The target is a ribosome-associated protein from Desulfovibrionaceae. Its site is a largely helical surface in the C-terminal half, with exposed aromatic side chains, many basic ones and a proline-rich loop. The binder is a 76-residue minibinder.

Target sequence: MNEYDENEYTERKSKSQLKREMLELQALGEALCALSTEIIKRLPIPEDIRAAALESKSVTKHEARRRHMQYMGRLVRESKQLDELREVMKRLEDKHSGESQQFKRIEKWRDRLVAGEMDLIEEILAEYPDADRQRLRQLARNAASEIKKNKPPKSSRELFRTLRKITQQ

Starting binder: DDDDDFLGSPAYFKLYDEVDEKLDQLEDDDDVTREQLKEVAAKVMDSHKGFSKYGFKDEDEFKKAKKEFIKFMFPN

Backbone model:
Amino acid sequence: MNEYDENEYTERKSKSQLKREMLELQALGEALCALSTEIIKRLPIPEDIRAAALESKSVTKHEARRRHMQYMGRLVRESKQLDELREVMKRLEDKHSGESQQFKRIEKWRDRLVAGEMDLIEEILAEYPDADRQRLRQLARNAASEIKKNKPPKSSRELFRTLRKITQQ
Amino acid sequence: DDDDDFLGSPAYFKLYDEVDEKLDQLEDDDDVTREQLKEVAAKVMDSHKGFSKYGFKDEDEFKKAKKEFIKFMFPN
Repeated sequence: MNEYDENEYTERKSKSQLKREMLELQALGEALCALSTEIIKRLPIPEDIRAAALESKSVTKHEARRRHMQYMGRLVRESKQLDELREVMKRLEDKHSGESQQFKRIEKWRDRLVAGEMDLIEEILAEYPDADRQRLRQLARNAASEIKKNKPPKSSRELFRTLRKITQQ
Repeated sequence: DDDDDFLGSPAYFKLYDEVDEKLDQLEDDDDVTREQLKEVAAKVMDSHKGFSKYGFKDEDEFKKAKKEFIKFMFPN
């Protein structure tokens, strides 16, 4: 049938394929540099890539940063562990997506409670039965009072911290 | 729209944890005002050399994140 596709696929990459692959590897390098220092130190990644990602934290000027990202792309492209790097970043992105959604939900919960939507506490307890109803109510009332009186938002921040702990298990 | 992309990101959590810890240390002082805490939060956020310390995409995203973070930490 059509053997032409098999030979082209296995022997040479088109110019468009090479460009797409280079862009993917550039994006992977950029994603590594966007991670926090603590995460970069702990990832199971090659040491030359780890060092370059850590160094990127001190490269803040636009042109210097652009050149550093090109360097990261080369390190990633030349890595013998490229597939492992892809898997590590995929797992991390999936974890961050879940954390981002949870943060946004907790932020909305905090705002609704401070605004006086106390029935929300029962919704929270339906999902997290070990949560402390009385403490959530107290923090929400105190946070609303702090806002009204233009006081430091101590209870508002404690409410958010409490909601984070509840949802983290 | 684009503001939502950084909310809850790892970079935003890093910013939150650093500022929150600093404010928590200062709120034990009965004389500290809301406006003084706002100034401290701004100083903590500005004490870093730009977007890359926290892992934001670029300087514009970092500036937006700082602005949204103050609104979040000091609700009206």

Every verdict on binding comes from a modelled interface, so neither structures nor outcomes are measured.

At the start, the binder's first helix lies along target F103, F160, R157, R161 and R164. Its second helix meets the target loop from N150 to P153, and its C-terminal end reaches target R110 and I147. Each round alters the working design, the best so far, and all replacements are in the binder.

## Round 1: K14E, R34Q

K14, in the first helix, only grazes target E38. R34, in the second, hydrogen-bonds to target N150 and packs against N150, K151 and P152. Predicted affinity falls. E14 brushes target S36, while Q34 keeps only faint contact with the loop. The shorter glutamine may lack arginine's reach, though K14E could also contribute.

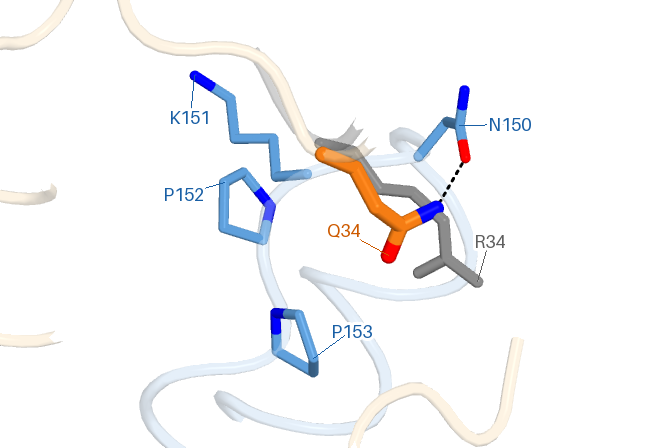
R34Q beside target N150 to P153, with the old binder overlaid on the new pose, the old side chain gray, the new one orange and target residues blue. Throughout, dashed lines are the polar contacts of just the one model drawn; the discussion ignores those that don't recur across predictions.

## Round 2: D20W, P75Y

D20, in the first helix, forms salt bridges with target R157 and R161, and P75, in the tail, rests on target I147. The pair is predicted to be severely damaging, and the model cannot place the binder reliably. Tryptophan removes a charge that complements both arginines, and either large ring may crowd the interface.

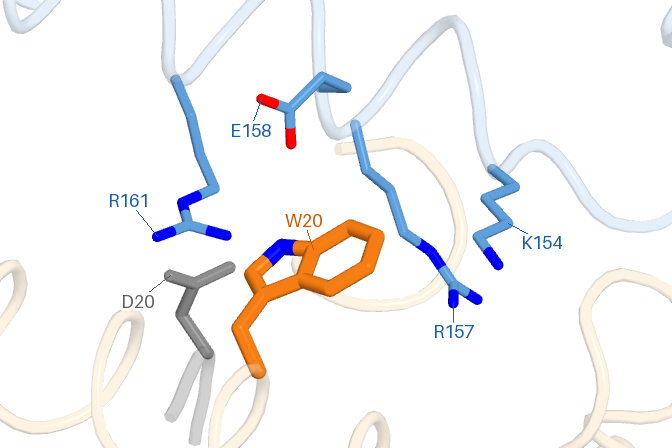
D20W with target K154, R157, E158 and R161.

## Round 3: D17E, K49W, M73Y, F74L

D17 pairs with target R164, and loop residue K49 skims target T60. At the binder's C-terminal end, M73 lies against target R157 and F74 against P153. The predicted effect is strongly negative, with no dependable pose. D17E keeps its charge, so reshaping the adjacent hydrophobic side chains is a plausible but unproven cause.

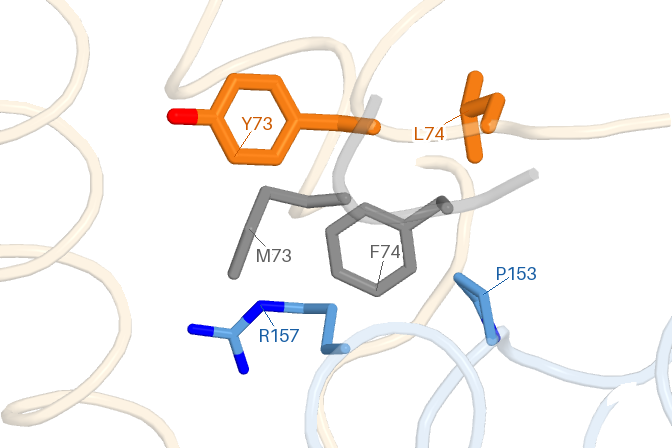
M73Y and F74L with target P153 and R157.

## Round 4: D20N, R34W, S52V, K53R

D20 and R34 hold the target's arginine pair and proline-rich loop, respectively. In a binder loop, S52 touches target K57, while K53 has no stable partner. By the model, this variant is far less likely to bind, and its placement is uncertain. Asparagine cannot form salt bridges, and tryptophan lacks arginine's flexibility, so two contact regions may weaken together.

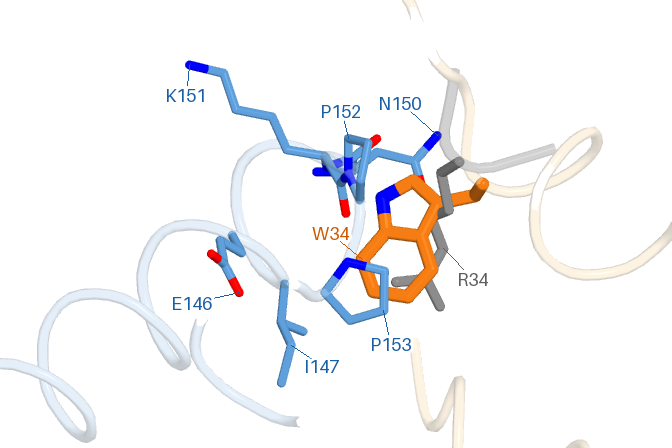
R34W near target I147 and N150 to P153, with the variant overlaid on the earlier pose.

## Round 5: P10K, T33Y, K49S, M73E

P10, early in the first helix, packs against target H96, and M73 against R157. T33 and K49 lightly touch target P152 and T60. The combination is computed to be highly unfavorable, and no trustworthy complex emerges. Glutamate might seem a good partner for R157, but methionine's nonpolar packing may matter more; the other replacements obscure the cause.

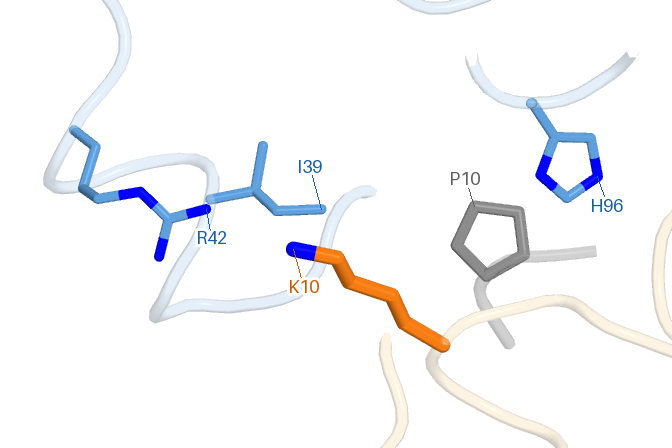
P10K with target I39, R42 and H96.

## Round 6: F13H, Y16H, L23P, E27Q

All four lie along the first helix. F13 contacts target F103 and R164, Y16 contacts F160, and L23 contacts R157. E27 packs against target K154 and forms a salt bridge with R157. Predicted affinity falls sharply, leaving no reliable pose. The histidines offer less hydrophobic surface, glutamine drops a charge and proline tends to break helices, any of which could undermine this face.

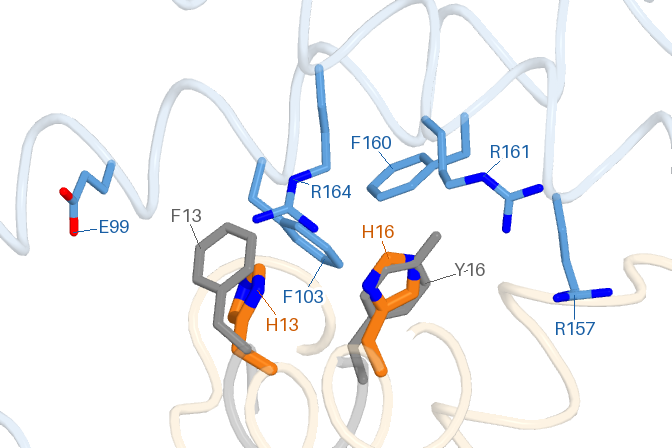
F13H and Y16H near target F103, R157, F160 and R164, with the variant overlaid on the earlier pose.

## Round 7: Y12K, R34S

Y12 lies against target F103, and R34 reaches across to N150, K151 and P152. The replacements are predicted to be very damaging, and the binder's position becomes unclear. Lysine gives up an aromatic contact and adds positive charge near a basic surface, while serine is probably too short to reach the loop.

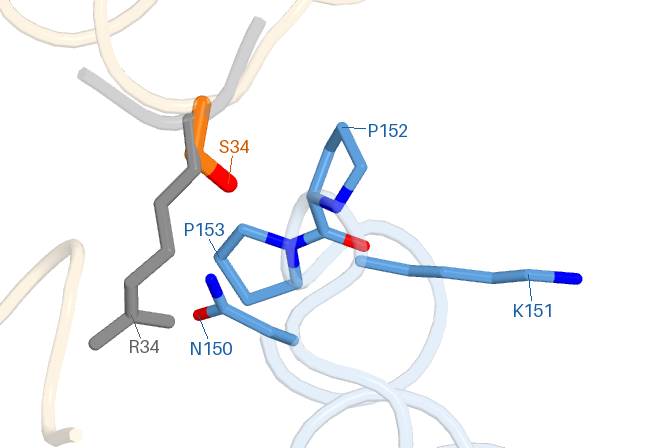
R34S with target N150, K151, P152 and P153.

## Round 8: D24E, K49F

D24, in the first helix, forms a salt bridge with target R161, and K49 scarcely meets T60. The pair is predicted to be tolerated, and the working design stays unchanged. E24 only brushes target R157 and R161, and F49 finds no stable partner. The lost salt bridge may be dispensable while D20 still pairs with the same arginine.

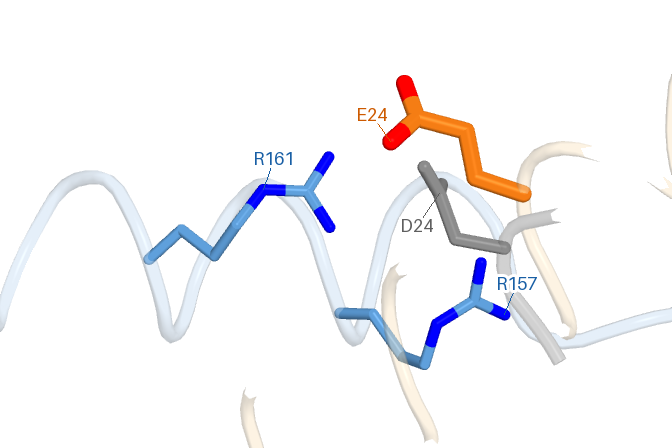
D24E with target R157 and R161.

## Round 9: K14W, F74Y

K14 has marginal contact with target E38, while F74 packs against P153. The predicted effect is strongly negative, and the model settles on no credible pose. Tyrosine's hydroxyl may fit poorly beside the proline, or tryptophan's bulk may disturb the first helix's fit.

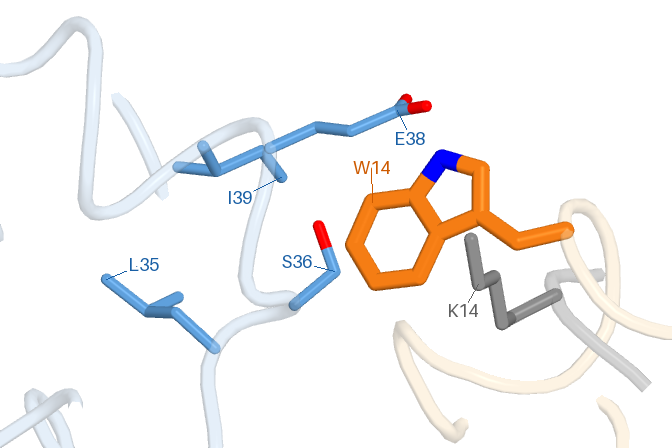
K14W near target L35, S36, E38 and I39, with the variant overlaid on the earlier pose.

## Round 10: P10Y, V32L

P10 rests on target H96, and loop residue V32 grazes P152. The variant is less likely to bind, by the model. Y10 and L32 keep those same partners. Binder L7 loses its backbone hydrogen bond to target S100, and R34 trades packing on P152 for a hydrogen bond to the K151 backbone. These small rearrangements do not clearly explain the decline.

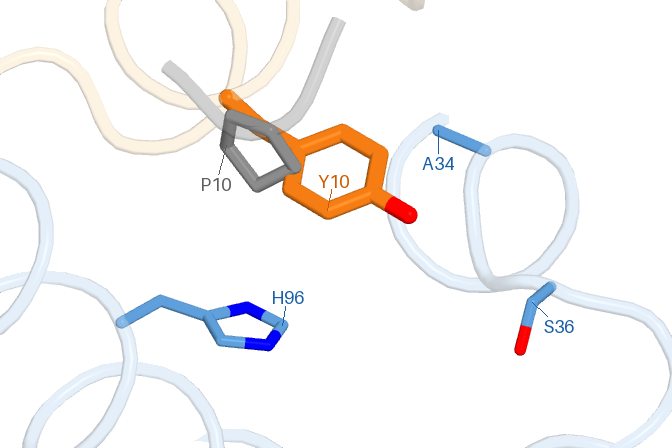
P10Y with target A34, S36 and H96.

## Round 11: K14W, S52D, P75I, N76W

K14 skims target E38, and S52 touches K57. In the tail, P75 packs against target I147, which N76 just reaches. The set is computed to be very unfavorable and yields no reliable placement. Losing proline's rigidity beside a bulky new residue may unsettle the tail, though K14W, shared with round 9, is also suspect.

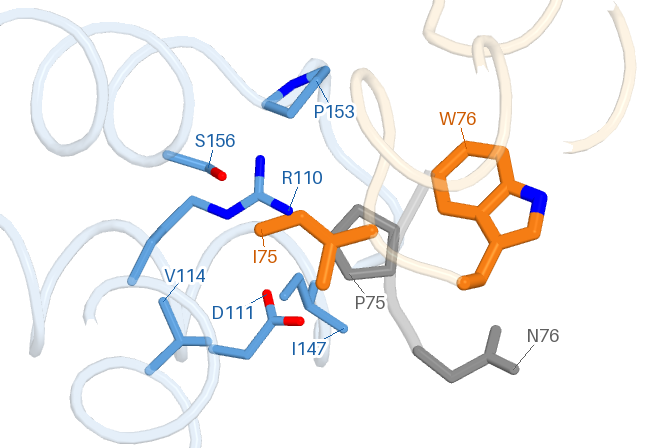
P75I and N76W with target R110, D111, I147 and P153.

## Round 12: K49H, S52D

Both sit in a binder loop, where K49 brushes target T60 and S52 packs against K57. The predicted effect is neutral, so neither is kept. H49 has no lasting contact, D52 grazes target T37, and binder D28 gains a salt bridge with target K154. This loop seems to contribute little to the interface.

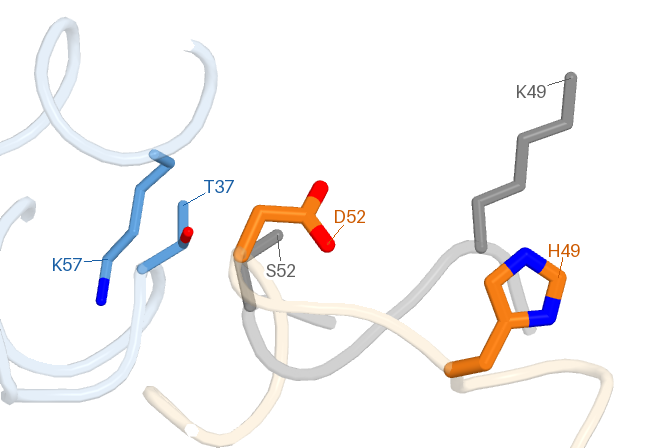
K49H and S52D near target T37 and K57, with the old binder overlaid on the new pose.

## Round 13: L23K, P75L

L23 packs against target R157, and P75 against I147. Predicted affinity drops steeply, with no convincing pose. Lysine puts a positive charge beside an arginine, which probably repels it, and leucine cannot constrain the tail as proline does.

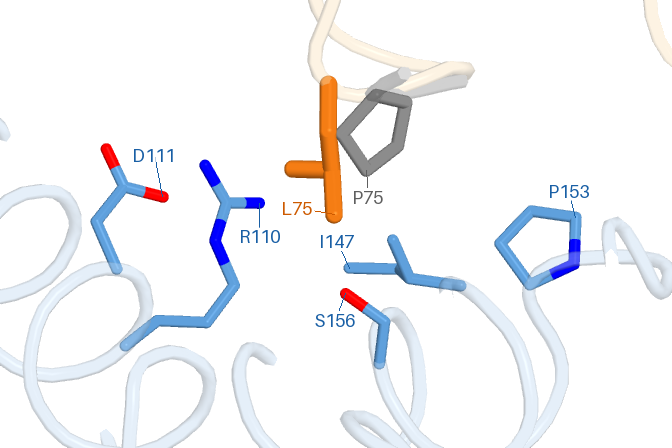
P75L with target R110, D111, I147, P153 and S156.

## Round 14: E27L, S52D, G55W, F74M

E27 contacts target K154 and pairs with R157, while F74 rests on P153. In the binder's loop, S52 touches target K57, and G55 grazes A34 and K57. The set is predicted to be damaging. In a shifted pose, L27 packs against target P152, M74 keeps P153, W55 meets R91 and L92, and D52 has no stable partner. The new packing may not offset losing both the E27 salt bridge and M73's contact with target R157.

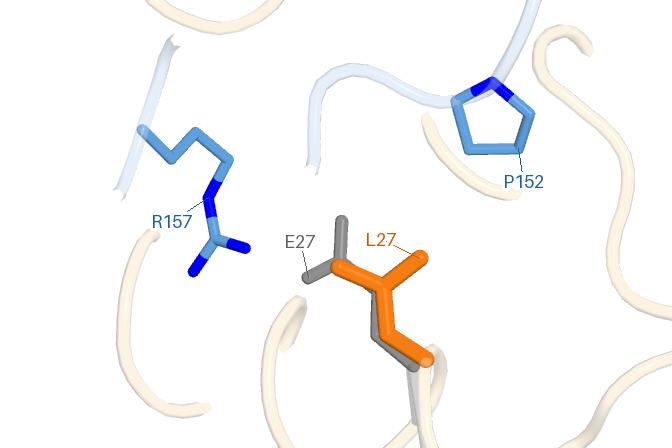
E27L near target P152 and R157, with the old binder overlaid on the new pose.

## Round 15: D17S, L37F, F51Y, K53N

D17 pairs with target R164, and L37, in the second helix, packs against P152. Loop residue F51 touches target R65, while K53 has no regular partner. Predicted affinity is essentially unchanged, and the working design stands. F37 retains target P152, but S17, Y51 and N53 make no lasting contact. The R164 salt bridge appears dispensable, unless another replacement compensates.

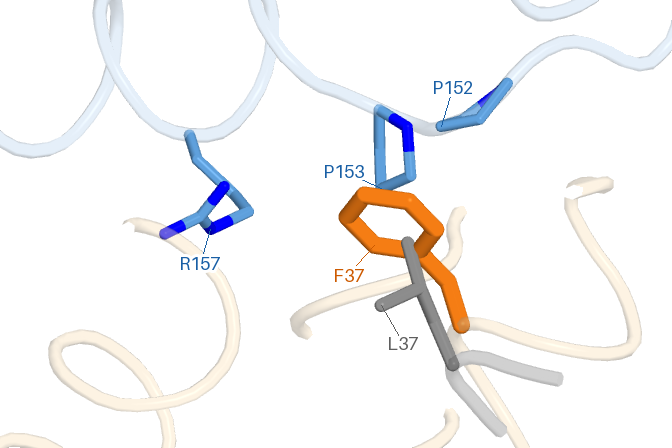
L37F with target P152, P153 and R157.

## Round 16: S9D, V32L

S9, at the start of the first helix, has no stable target contact, and V32 grazes target P152. The pair is predicted to be advantageous, and both enter the working design. The pose shifts: D9 makes a backbone hydrogen bond to target K95, binder F6 gains R42 and L43, and L32 still only brushes P152. Binder L7 and P10 lose their links to target S100 and H96. Aspartate may stabilize the helix's N-terminus and suit the basic target. V32L also appeared in round 10's decline, which points toward S9D without isolating it.

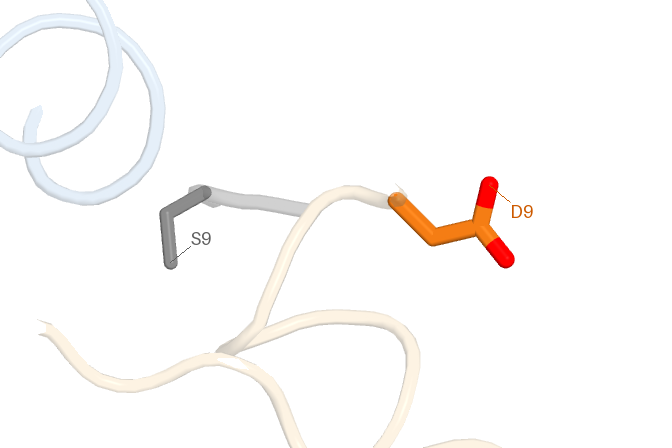
S9D with the old binder overlaid on the new pose and no target residue near enough to draw.

## Round 17: Y16F, K49F, Y54A, N76Q

In the working design, Y16 packs against target F103 and F160 and hydrogen-bonds to the R157 backbone. Loop residues K49 and Y54 have no stable partners, and N76 skims target I147. Predicted affinity rises, and all four are carried forward. The pose shifts again, with F16 nestled against target R157, F160 and R161. Binder R34 gains a hydrogen bond to the target K151 backbone, and F6 loses its contacts. F49 and A54 stay unengaged, and Q76 remains marginal. Shedding the hydroxyl may let the ring settle better, though indirect effects of the other replacements are possible.

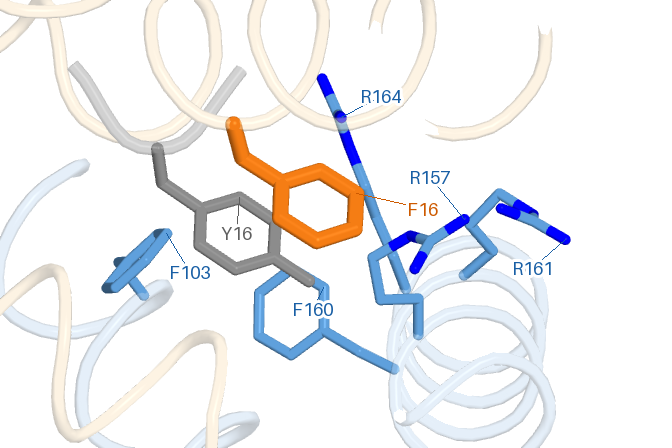
Y16F near target F103, R157, F160 and R161, with the old binder overlaid on the new pose.

## Round 18: D5S, F6N, L32F, P75K

D5 and F6, near the N-terminus, have no lasting target contact. L32 brushes target P152, and P75 packs against I147. By the model, the variant is much less likely to bind. In a shifted pose, K75 forms a salt bridge with target D111. S5 stays unengaged, while N6 and F32 graze target H96 and P152. The new charge pair may be a poor substitute for proline's shape and packing.

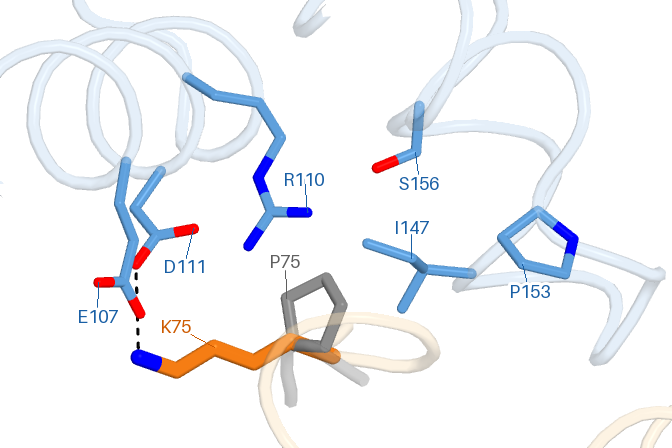
P75K with target E107, R110, D111 and I147.

## The resulting design

The best design comes from round 17 and carries S9D, Y16F, V32L, K49F, Y54A and N76Q. It is predicted to bind far better than the start, with a confidently modelled interface in which D9 hydrogen-bonds to target S100.

Final binder: DDDDDFLGDPAYFKLFDEVDEKLDQLEDDDDLTREQLKEVAAKVMDSHFGFSKAGFKDEDEFKKAKKEFIKFMFPQ

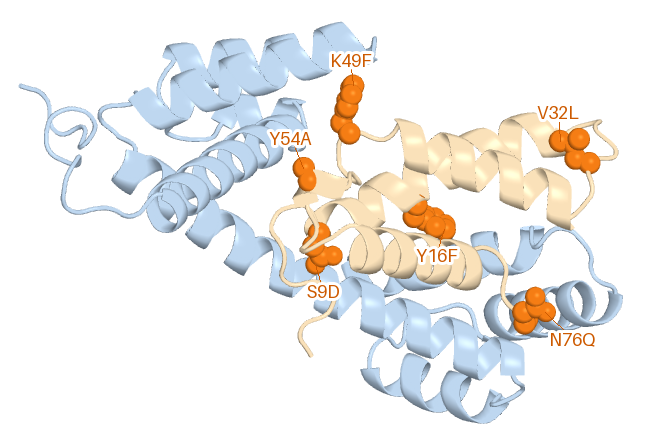
The final complex, with the target pale blue, the binder pale orange and side chains differing from the start as orange spheres.

## What this target wants

The predictions favor aromatic packing beside acidic side chains. Binder Y12, F13, F16 and F72 cover the patch around target F103 and F160, although F72 was never varied. D20, D24 and E27 complement target R157 and R161, while nonpolar L23 and M73 lie along R157. An aspartate at binder position 9 accompanies a predicted gain. The target's proline-rich loop appears to suit a long polar R34 and hydrophobic residues at 37 and 74, with P75 resting on target I147.

Binder positions 17, 24, 37, 49 and 51 to 53 show some latitude. The predictions argue against neutralizing D20 or E27, putting lysine or proline at 23, weakening the aromatic face, and replacing R34, M73, F74 or P75. Because every round combines replacements, these preferences remain inferences about individual positions.